Scientist: The target is Crystal protein ET79 from Fusarium: MPARSTQITIENHTSQDFHGGHGGLDHGIWSENIPDTIPKGQSGTMRAESDGIMSGDQGYVIYTSAAGNLQFDFDNPYVGDNSYHPSVPNQFNVSSSGGDGNNCIITYTITEKLGHGHK

The starting antibody Fv, with heavy (HC) and light (LC) chains each numbered sequentially, is: VH: QVQLVQSGAEVKKPGASVKVSCKASGYTSRHDLDHWVRQAPGQGLEWMGRIKPYYGDTKYAPRLQDRVTMTRDTSTSTVYMELSSLRSEDTAVYYCARSNLETYFNLKYWGQGTTVTVSS VL: DVVMTQSPLSLPVTLGQPASISCKSSQSLLHDEGINVLNWFQQRPGQSPRRLIYEASKRASGVPDRFSGSGSGTDFTLKISRVEAEDVGVYYCMQALQEPVTFGQGTRLEIK

Modelled complex:
């Protein structure tokens, strides 16, 4: 096992495709590549891992949808707690689970906001 | 180089709150951490917590977490530490210090310190 | 919490003589890849702390080579080969491997 790894799973529970998947790493390498597209109703998986002495895996993943851009910043540092900062279009909700530990899985669930009430 | 400049000295009564600012000159990266460390007169250094100035997320020392709040204003490159329900034991010099997760926890840059005096 | 214990707490030294300060941690500071995550700071009278040593033995930029750090695991030492008048102050060891970040009690270095 690498010293640090972050598997990112993005569950697309919206009516829109997520496309143009790309990202960058401030530290680490991709051990599972970012899928170009996450079709509506499907999930995509990618994995970053540490590459070298005294380093973690840190970076971001971006997708485009008809509602706007989605961005998932992540940080699994050499020292200190993991942190995650998702940004999604206003039409979507995002929730997350997992993401703790040196070799972790963070799962983001993306849903569409629902109007409540009569208006 | 980065400079950290803190707000001026404060005199407070027990039960009040104090809010100390720390303004950074220079670039702030998403990997920077701004720590707050205090030093009571004649005593050692006590870590209070830290904030990521880029994102705003915080961690507090368990002993202080009921009373401390850290925030930031990205437009002015300033972080704030607020300590509530002040007691005489909170009389101290309060320092901000910056580290970077890419170079991990080295507290390379320190502010000049802010004296907070709590007197009845 | 990781407890950091320094000795001595008071260190009077004659100018030009060596000085040695011990720091012991309650838990190992040796991290995954063989690096000891231990820092030393100097606080001169009336000033903010200044980083001297990081990774147990590496001098920070601008720190004179008369300062050296050594040790591994739980036992660490700061040495000053020849004390100068400007070295007066309080010296702290610090760990940040785990939060909360913790400091030693400080060692007050004075010229006798």
């Amino acid at each position: 096992m690498p010293a640090r790894s972050t598997q990112i799973t993005i569950e697309n529970h919206t009516s829109q495709d997520f496309h143009g998947g790309h990202g960058g790493l401030d530290h680490g390498i991709w051990s599972e590549n970012i899928p170009d597209t996450i079709p509506k109703g499907q999930s995509g998986t990618m994995r970053a891992e540490s590459d070298g002495i005294m380093s973690g895996d840190q970076g971001y993943v971006i997708y485009t949808s008809a509602a706007g851009n989605l961005q998932f910043d992540f940080d699994n540092p050499y020292v200190g707690d993991n942190s995650y900062h998702p940004s999604v279009p206003n039409q979507f909700n995002v929730s997350s689970s997992g993401g703790d530990g040196n070799n972790c899985i963070i799962t983001y669930t993306i849903t569409e906001k629902l109007g409540h009430g009569h208006k | 180089q980065v400079q950290l400049v803190q707000s001026g000295a404060e005199v407070k009564k027990p039960g009040a709150s104090v809010k100390v600012s720390c303004k950074a000159s220079g670039y702030t990266s998403r990997h920077d951490l701004d720590h707050w460390v205090r030093q009571a007169p004649g005593q050692g250094l006590e870590w209070m917590g830290r904030i990521k100035p880029y994102y705003g997320d915080t961690k507090y020392a368990p002993r202080l977490q009921d009373r401390v709040t850290m925030t930031r204003d990205t437009s002015t490159s300033t972080v704030y530490m607020e300590l509530s329900s002040l007691r005489s034991e909170d009389t101290a010099v309060y320092y901000c210090a910056r580290s970077n997760l890419e170079t991990y926890f080295n507290l390379k840059y320190w502010g000049q310190g802010t004296t907070v005096t709590v007197s009845s | 919490d990781v407890v950091m214990t320094q000795s001595p707490l008071s260190l009077p030294v004659t100018l030009g003589q060596p000085a040695s300060i011990s720091c012991k941690s309650s838990q190992s500071l040796l991290h995954d890849e063989g690096i000891n995550v231990l820092n030393w700071f100097q606080q001169r009278p009336g000033q903010s702390p200044r980083r001297l040593i990081y990774e147990a033995s590496k001098r920070a930029s601008g720190v004179p080579d008369r300062f050296s750090g050594s040790g591994s695991g739980t036992d660490f030492t700061l040495k000053i080969s020849r004390v100068e008048a400007e070295d007066v102050g309080v010296y702290y060891c610090m760990q940040a491997l785990q939060e909360p970040v913790t400091f030693g009690q400080g060692t007050r270095l004075e010229i006798k």

All structures and binding effects here are computed predictions, not measurements.

Does HC L101N push affinity up or down?

Colleague: Up, by prediction, so this mutant becomes the reference. Leucine rests against target P77, whereas asparagine hydrogen-bonds to target Q58 and, through its backbone, H27. A small amide probably suits these polar neighbours.

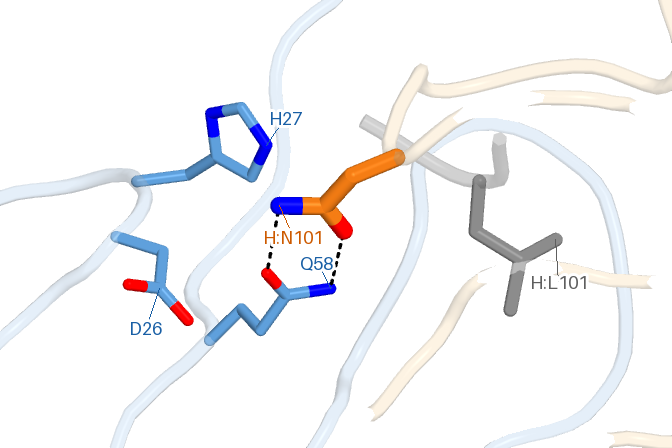
HC L101N near target D26, H27 and Q58, with the old binder laid onto the new pose (old side chain gray, new orange, target blue). Here and below, any dashes link polar atoms that lie close in one sampled model; the text goes by what most predictions agree on, which may be fewer bonds.

Scientist: After LC H31V, does the antibody bind more or less avidly?

Colleague: Less avidly, the prediction says. Valine touches target M54 and Y78 but lacks histidine's hydrogen bond to the Y78 backbone, and LC E33 loses its bond to the M54 backbone. Which change matters is unclear.

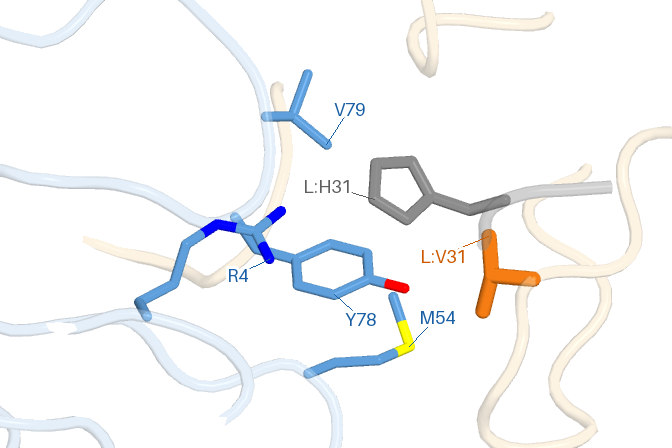
LC H31V beside target R4, M54, Y78 and V79.

Scientist: Estimate whether HC Y55F + HC Y104V + LC A60D improves, impairs or maintains binding.

Colleague: It improves predicted binding, and all three join the reference. HC F55 still lies against target D73 and H85, without tyrosine's hydrogen bond to D73. HC V104 gives up contact with target V79, and LC position 60 has no lasting contact either way. LC H31 also gains a hydrogen bond to target R4. No single mutation can take the credit.

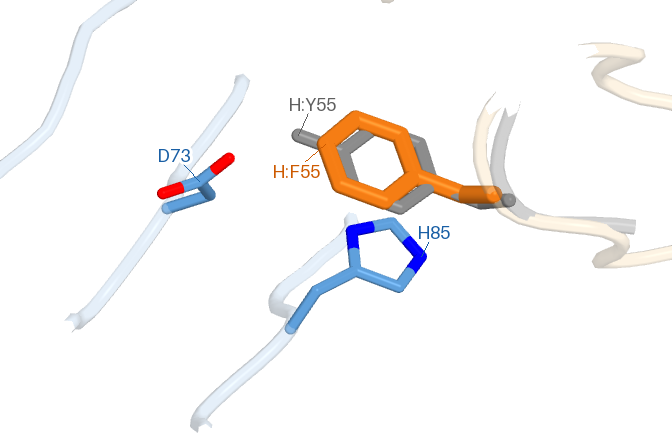
HC Y55F beside target D73 and H85.

Scientist: Consider HC D57T + HC E102H + LC A96R. Does it raise, lower or preserve binding?

Colleague: It lowers modelled binding sharply. HC T57 still touches target H85 but loses aspartate's hydrogen bond. HC H102 gains packing with target H27, G56 and P77 and a bond to D75, while LC R96, like alanine, only grazes target V79. The new contacts apparently cannot offset the other changes.

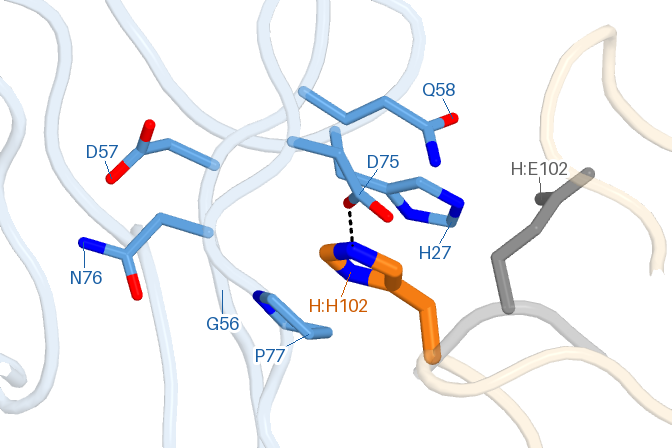
HC E102H among target residues including H27, G56, D75 and P77.

Scientist: In your opinion, which way does HC F55N push affinity?

Colleague: Far down, in the prediction. No reliable bound structure emerges, so I can only infer that a small amide cannot replace the ring's broad surface against target D73 and H85.

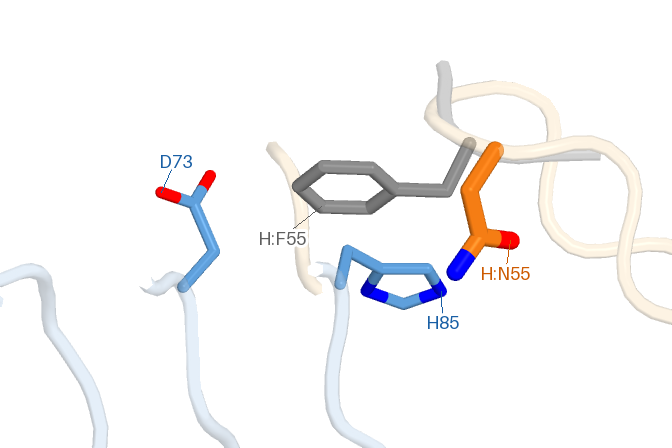
HC F55N laid onto the earlier pose, near target D73 and H85.

Scientist: With HC D57T + LC I35V, is binding tighter or looser?

Colleague: Much looser, as computed. HC T57 leaves target H85 for S83, and LC V35 keeps target M54 but loses Y78. Elsewhere, salt bridges to target D73 and R4 disappear while one to D81 forms. Both mutants carrying HC D57T fare badly, which casts suspicion on it without isolating it.

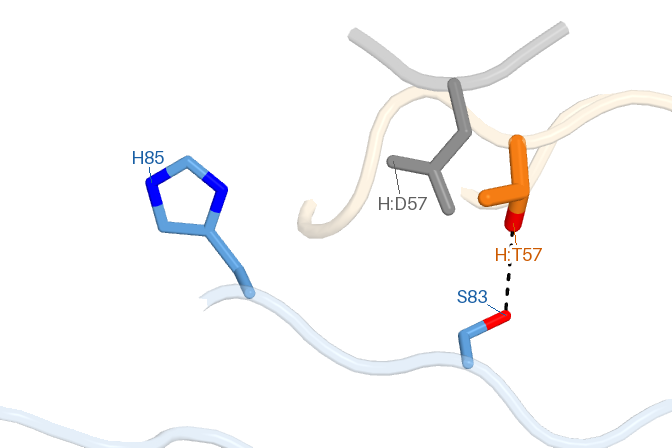
HC D57T beside target S83 and H85.

Scientist: Would you expect LC H31D to improve, impair or maintain binding?

Colleague: It is expected to maintain it, so the reference stays. Aspartate still touches and hydrogen-bonds to target Y78, but histidine's bond to target R4 goes. New backbone bonds from HC T103 to target Y78 and V79, and a salt bridge from HC R50 to target D81, may compensate.

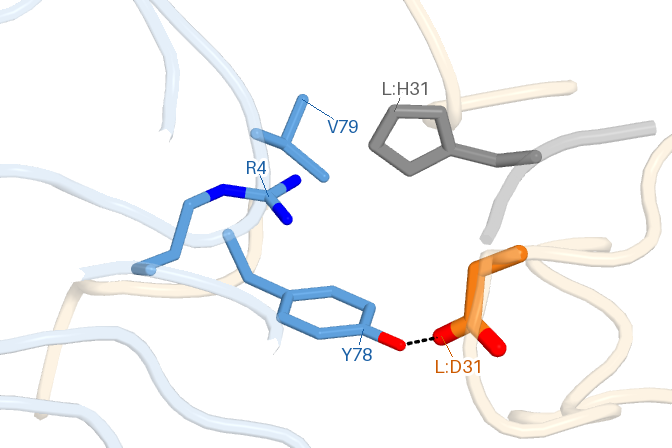
LC H31D beside target R4, Y78 and V79.

Scientist: Take HC D57G + LC L97N. Is binding raised, lowered or preserved?

Colleague: Greatly lowered, by prediction. HC G57 has no side chain to reach target H85, and LC N97 only brushes target V79, where leucine makes a hydrophobic contact. Either loss could be responsible.

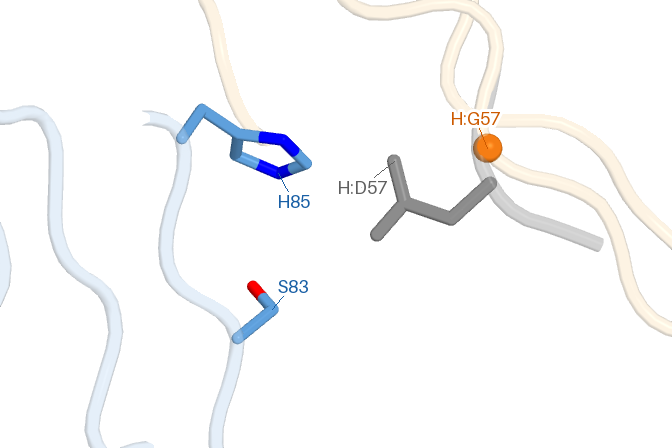
HC D57G near target S83 and H85.

Scientist: Does HC R30L move affinity up or down?

Colleague: Predicted affinity falls steeply. Arginine forms salt bridges with target D26 and D73, while leucine merely rests against D26 and G59. HC D57 also lets go of target H85. Despite new polar contacts elsewhere, this acidic patch seems to want a positive charge.

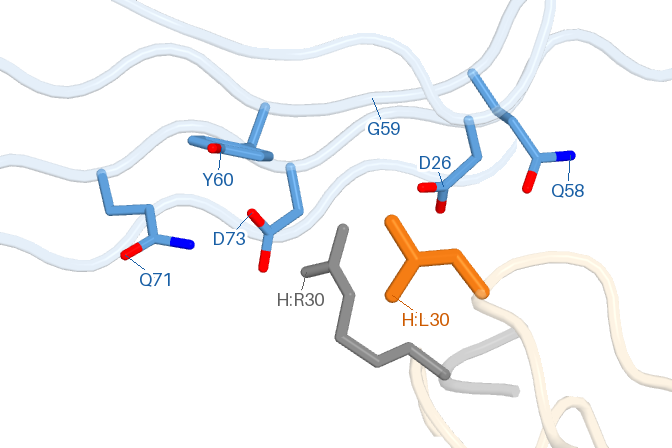
HC R30L among target residues including D26, G59 and D73.

Scientist: After HC D57L + HC T103L, is binding more or less avid?

Colleague: Far less, as modelled, with no dependable pose. HC L57 cannot supply aspartate's hydrogen bond to target H85, and HC L103 adds bulk where threonine skims target M54, Y78 and V79. Both explanations are conjecture.

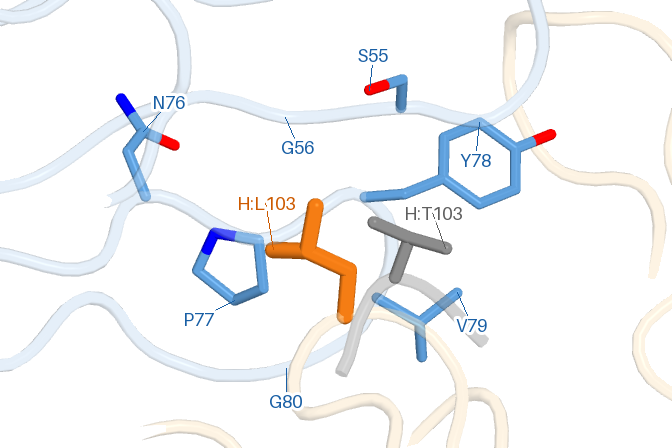
HC T103L laid onto the earlier pose, near target residues including S55, Y78 and V79.

Scientist: What is your estimate for HC F105Y + LC H31P?

Colleague: Predicted binding improves, and both enter the reference. HC Y105 settles against target V79, where phenylalanine has no lasting contact, and HC V104 joins it. LC P31 trades histidine's bonds to target R4 and Y78 for packing against M54, and LC D32 also loses target R4 and Y78. HC D57 and N101 gain bonds to target S83 and H27, respectively. Better hydrophobic coverage may help, but neither mutation is isolated.

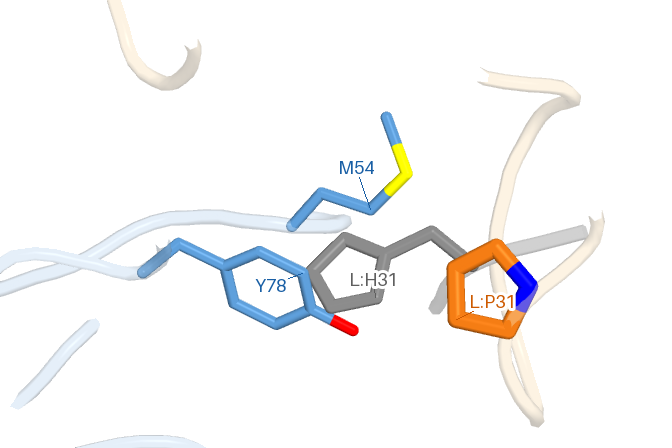
LC H31P near target M54 and Y78, with the old binder laid onto the new pose.

Scientist: Consider HC N101H. Does it raise, lower or preserve binding?

Colleague: It lowers computed binding. Histidine reaches target P77 and the V79 backbone but abandons asparagine's hydrogen bonds to target H27 and Q58. Polarity alone seems insufficient; size and geometry probably matter too.

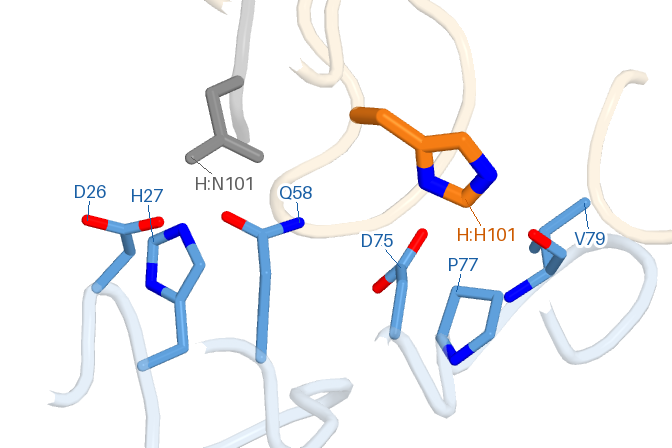
HC N101H among target residues including H27, Q58, P77 and V79.

Scientist: Which way does HC F55Y + HC N101L send affinity?

Colleague: Far down, by prediction. These restore two starting residues. HC Y55 regains its hydrogen bond to target D73, but HC L101 loses target H27 and Q58 and finds no stable partner. That fits the earlier preference for asparagine, though tyrosine's share is unknown.

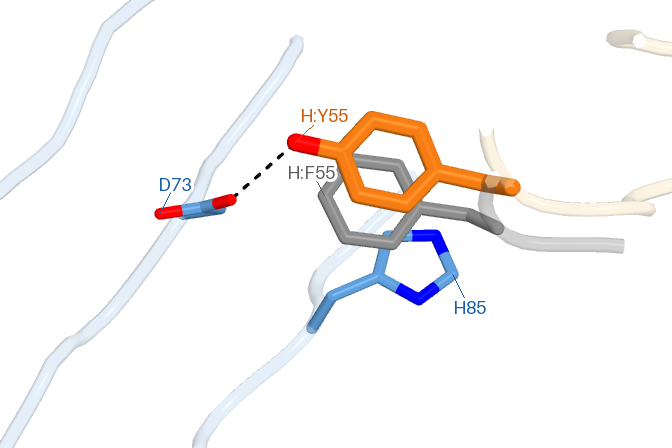
HC F55Y beside target D73 and H85.

Scientist: After LC I35N, does the antibody bind more or less avidly?

Colleague: Apparently neither; modelled binding is about the same, and the reference keeps isoleucine. Asparagine loses most of the contact with target M54, which suggests that this particular contact contributes little.

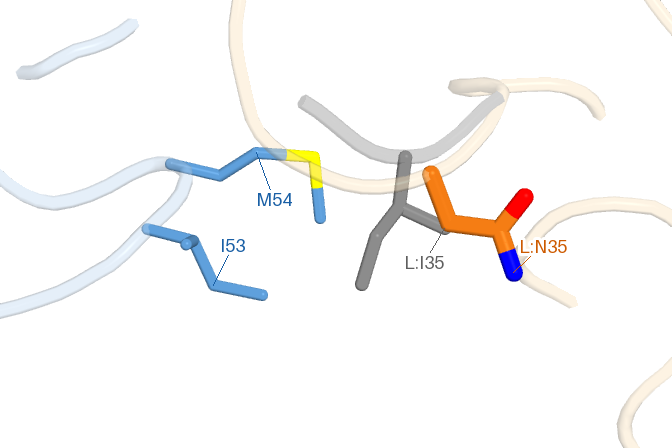
LC I35N beside target I53 and M54.

Scientist: Does HC F55N improve, impair or maintain binding in the current reference?

Colleague: It severely impairs predicted binding, again leaving no trustworthy pose. The ring against target D73 and H85 appears important in this background too.

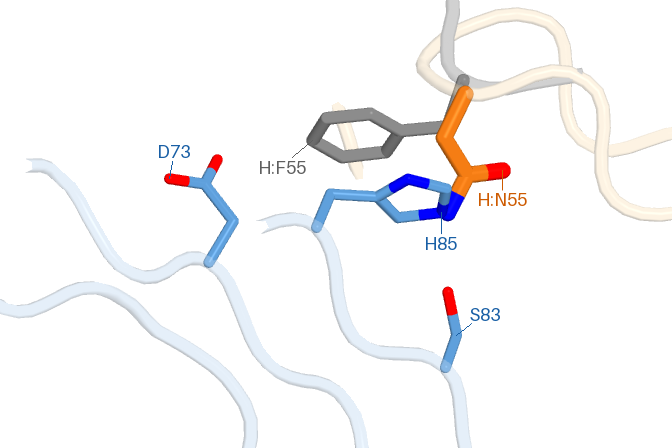
HC F55N laid onto the earlier pose, near target D73, S83 and H85.

Scientist: Take HC R30M + HC K52N + HC T103Q. Is binding raised, lowered or preserved?

Colleague: Greatly lowered, as computed, and the pose is uncertain. In the reference, HC R30 and K52 pair with target D73 and D75, respectively, while HC T103 bonds to the target's M54 backbone. Removing two positive charges from an acidic site is a plausible cause, though the longer glutamine may contribute.

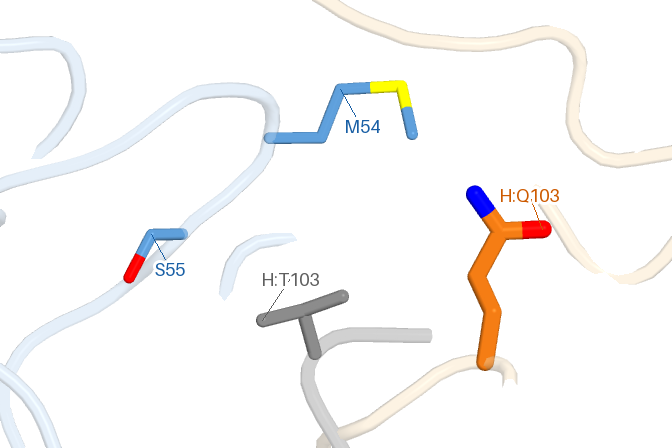
HC T103Q laid onto the earlier pose, near target M54 and S55.

Scientist: Does HC S29T push affinity up or down?

Colleague: Down, the prediction says. Serine only grazes target D26, and threonine makes no lasting contact. So small a change doesn't explain the result.

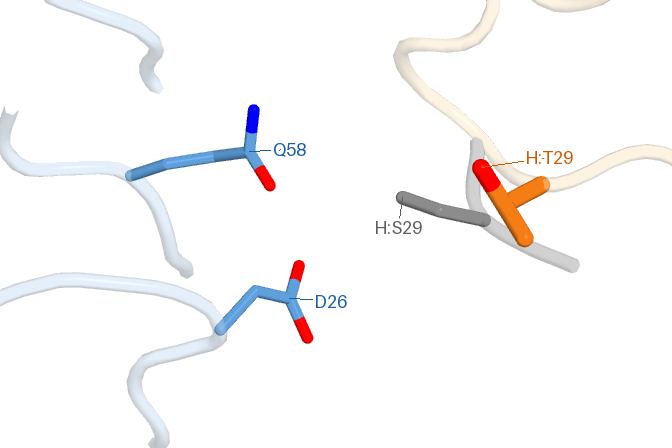
HC S29T near target D26 and Q58.

Scientist: Which design is best overall?

Colleague: The one carrying HC Y55F + HC L101N + HC Y104V + HC F105Y + LC H31P + LC A60D. It is predicted to bind far better than the start, with a confidently modelled interface. Its sequence is: VH: QVQLVQSGAEVKKPGASVKVSCKASGYTSRHDLDHWVRQAPGQGLEWMGRIKPYFGDTKYAPRLQDRVTMTRDTSTSTVYMELSSLRSEDTAVYYCARSNNETVYNLKYWGQGTTVTVSS VL: DVVMTQSPLSLPVTLGQPASISCKSSQSLLPDEGINVLNWFQQRPGQSPRRLIYEASKRDSGVPDRFSGSGSGTDFTLKISRVEAEDVGVYYCMQALQEPVTFGQGTRLEIK

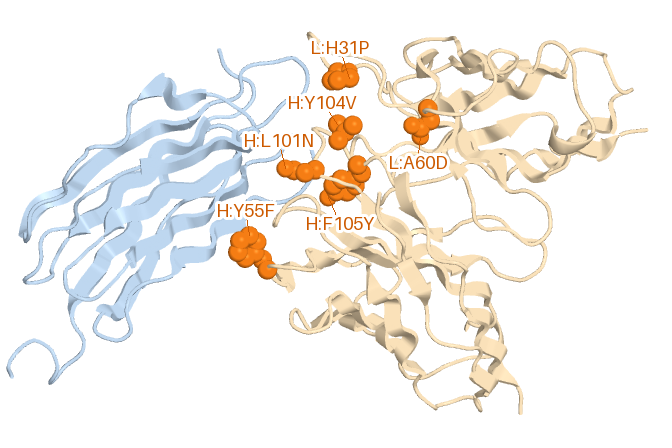
The whole final complex, with the target pale blue, the binder pale orange and side chains that differ from the start as orange spheres.

Scientist: What does this target want from a binder?

Colleague: The predictions favor positive charges facing its aspartates: HC R30 at target D73, HC K52 at target D75, and HC R50 and K59 at target D81. Of these, only HC R30 is mutated alone.

They also favor an aromatic ring at HC 55 against target D73 and H85, and asparagine at HC 101 bonding to target H27 and Q58. Aspartate at HC 57, bonding to target S83 and H85, looks valuable too, although its replacements always come with other mutations.

On the target's loops, the favored design covers V79 with HC V104 and Y105, and target M54 with LC P31, again on evidence from combined mutations. LC 35 tolerates a polar replacement.

Avoid neutralizing HC R30, swapping the HC 55 ring for a small amide, replacing HC D57, or putting leucine or histidine at HC 101. Valine at LC 31 and threonine at HC 29 are also disfavored. In these predictions, new contacts elsewhere do not make up for losing the main heavy-chain interactions.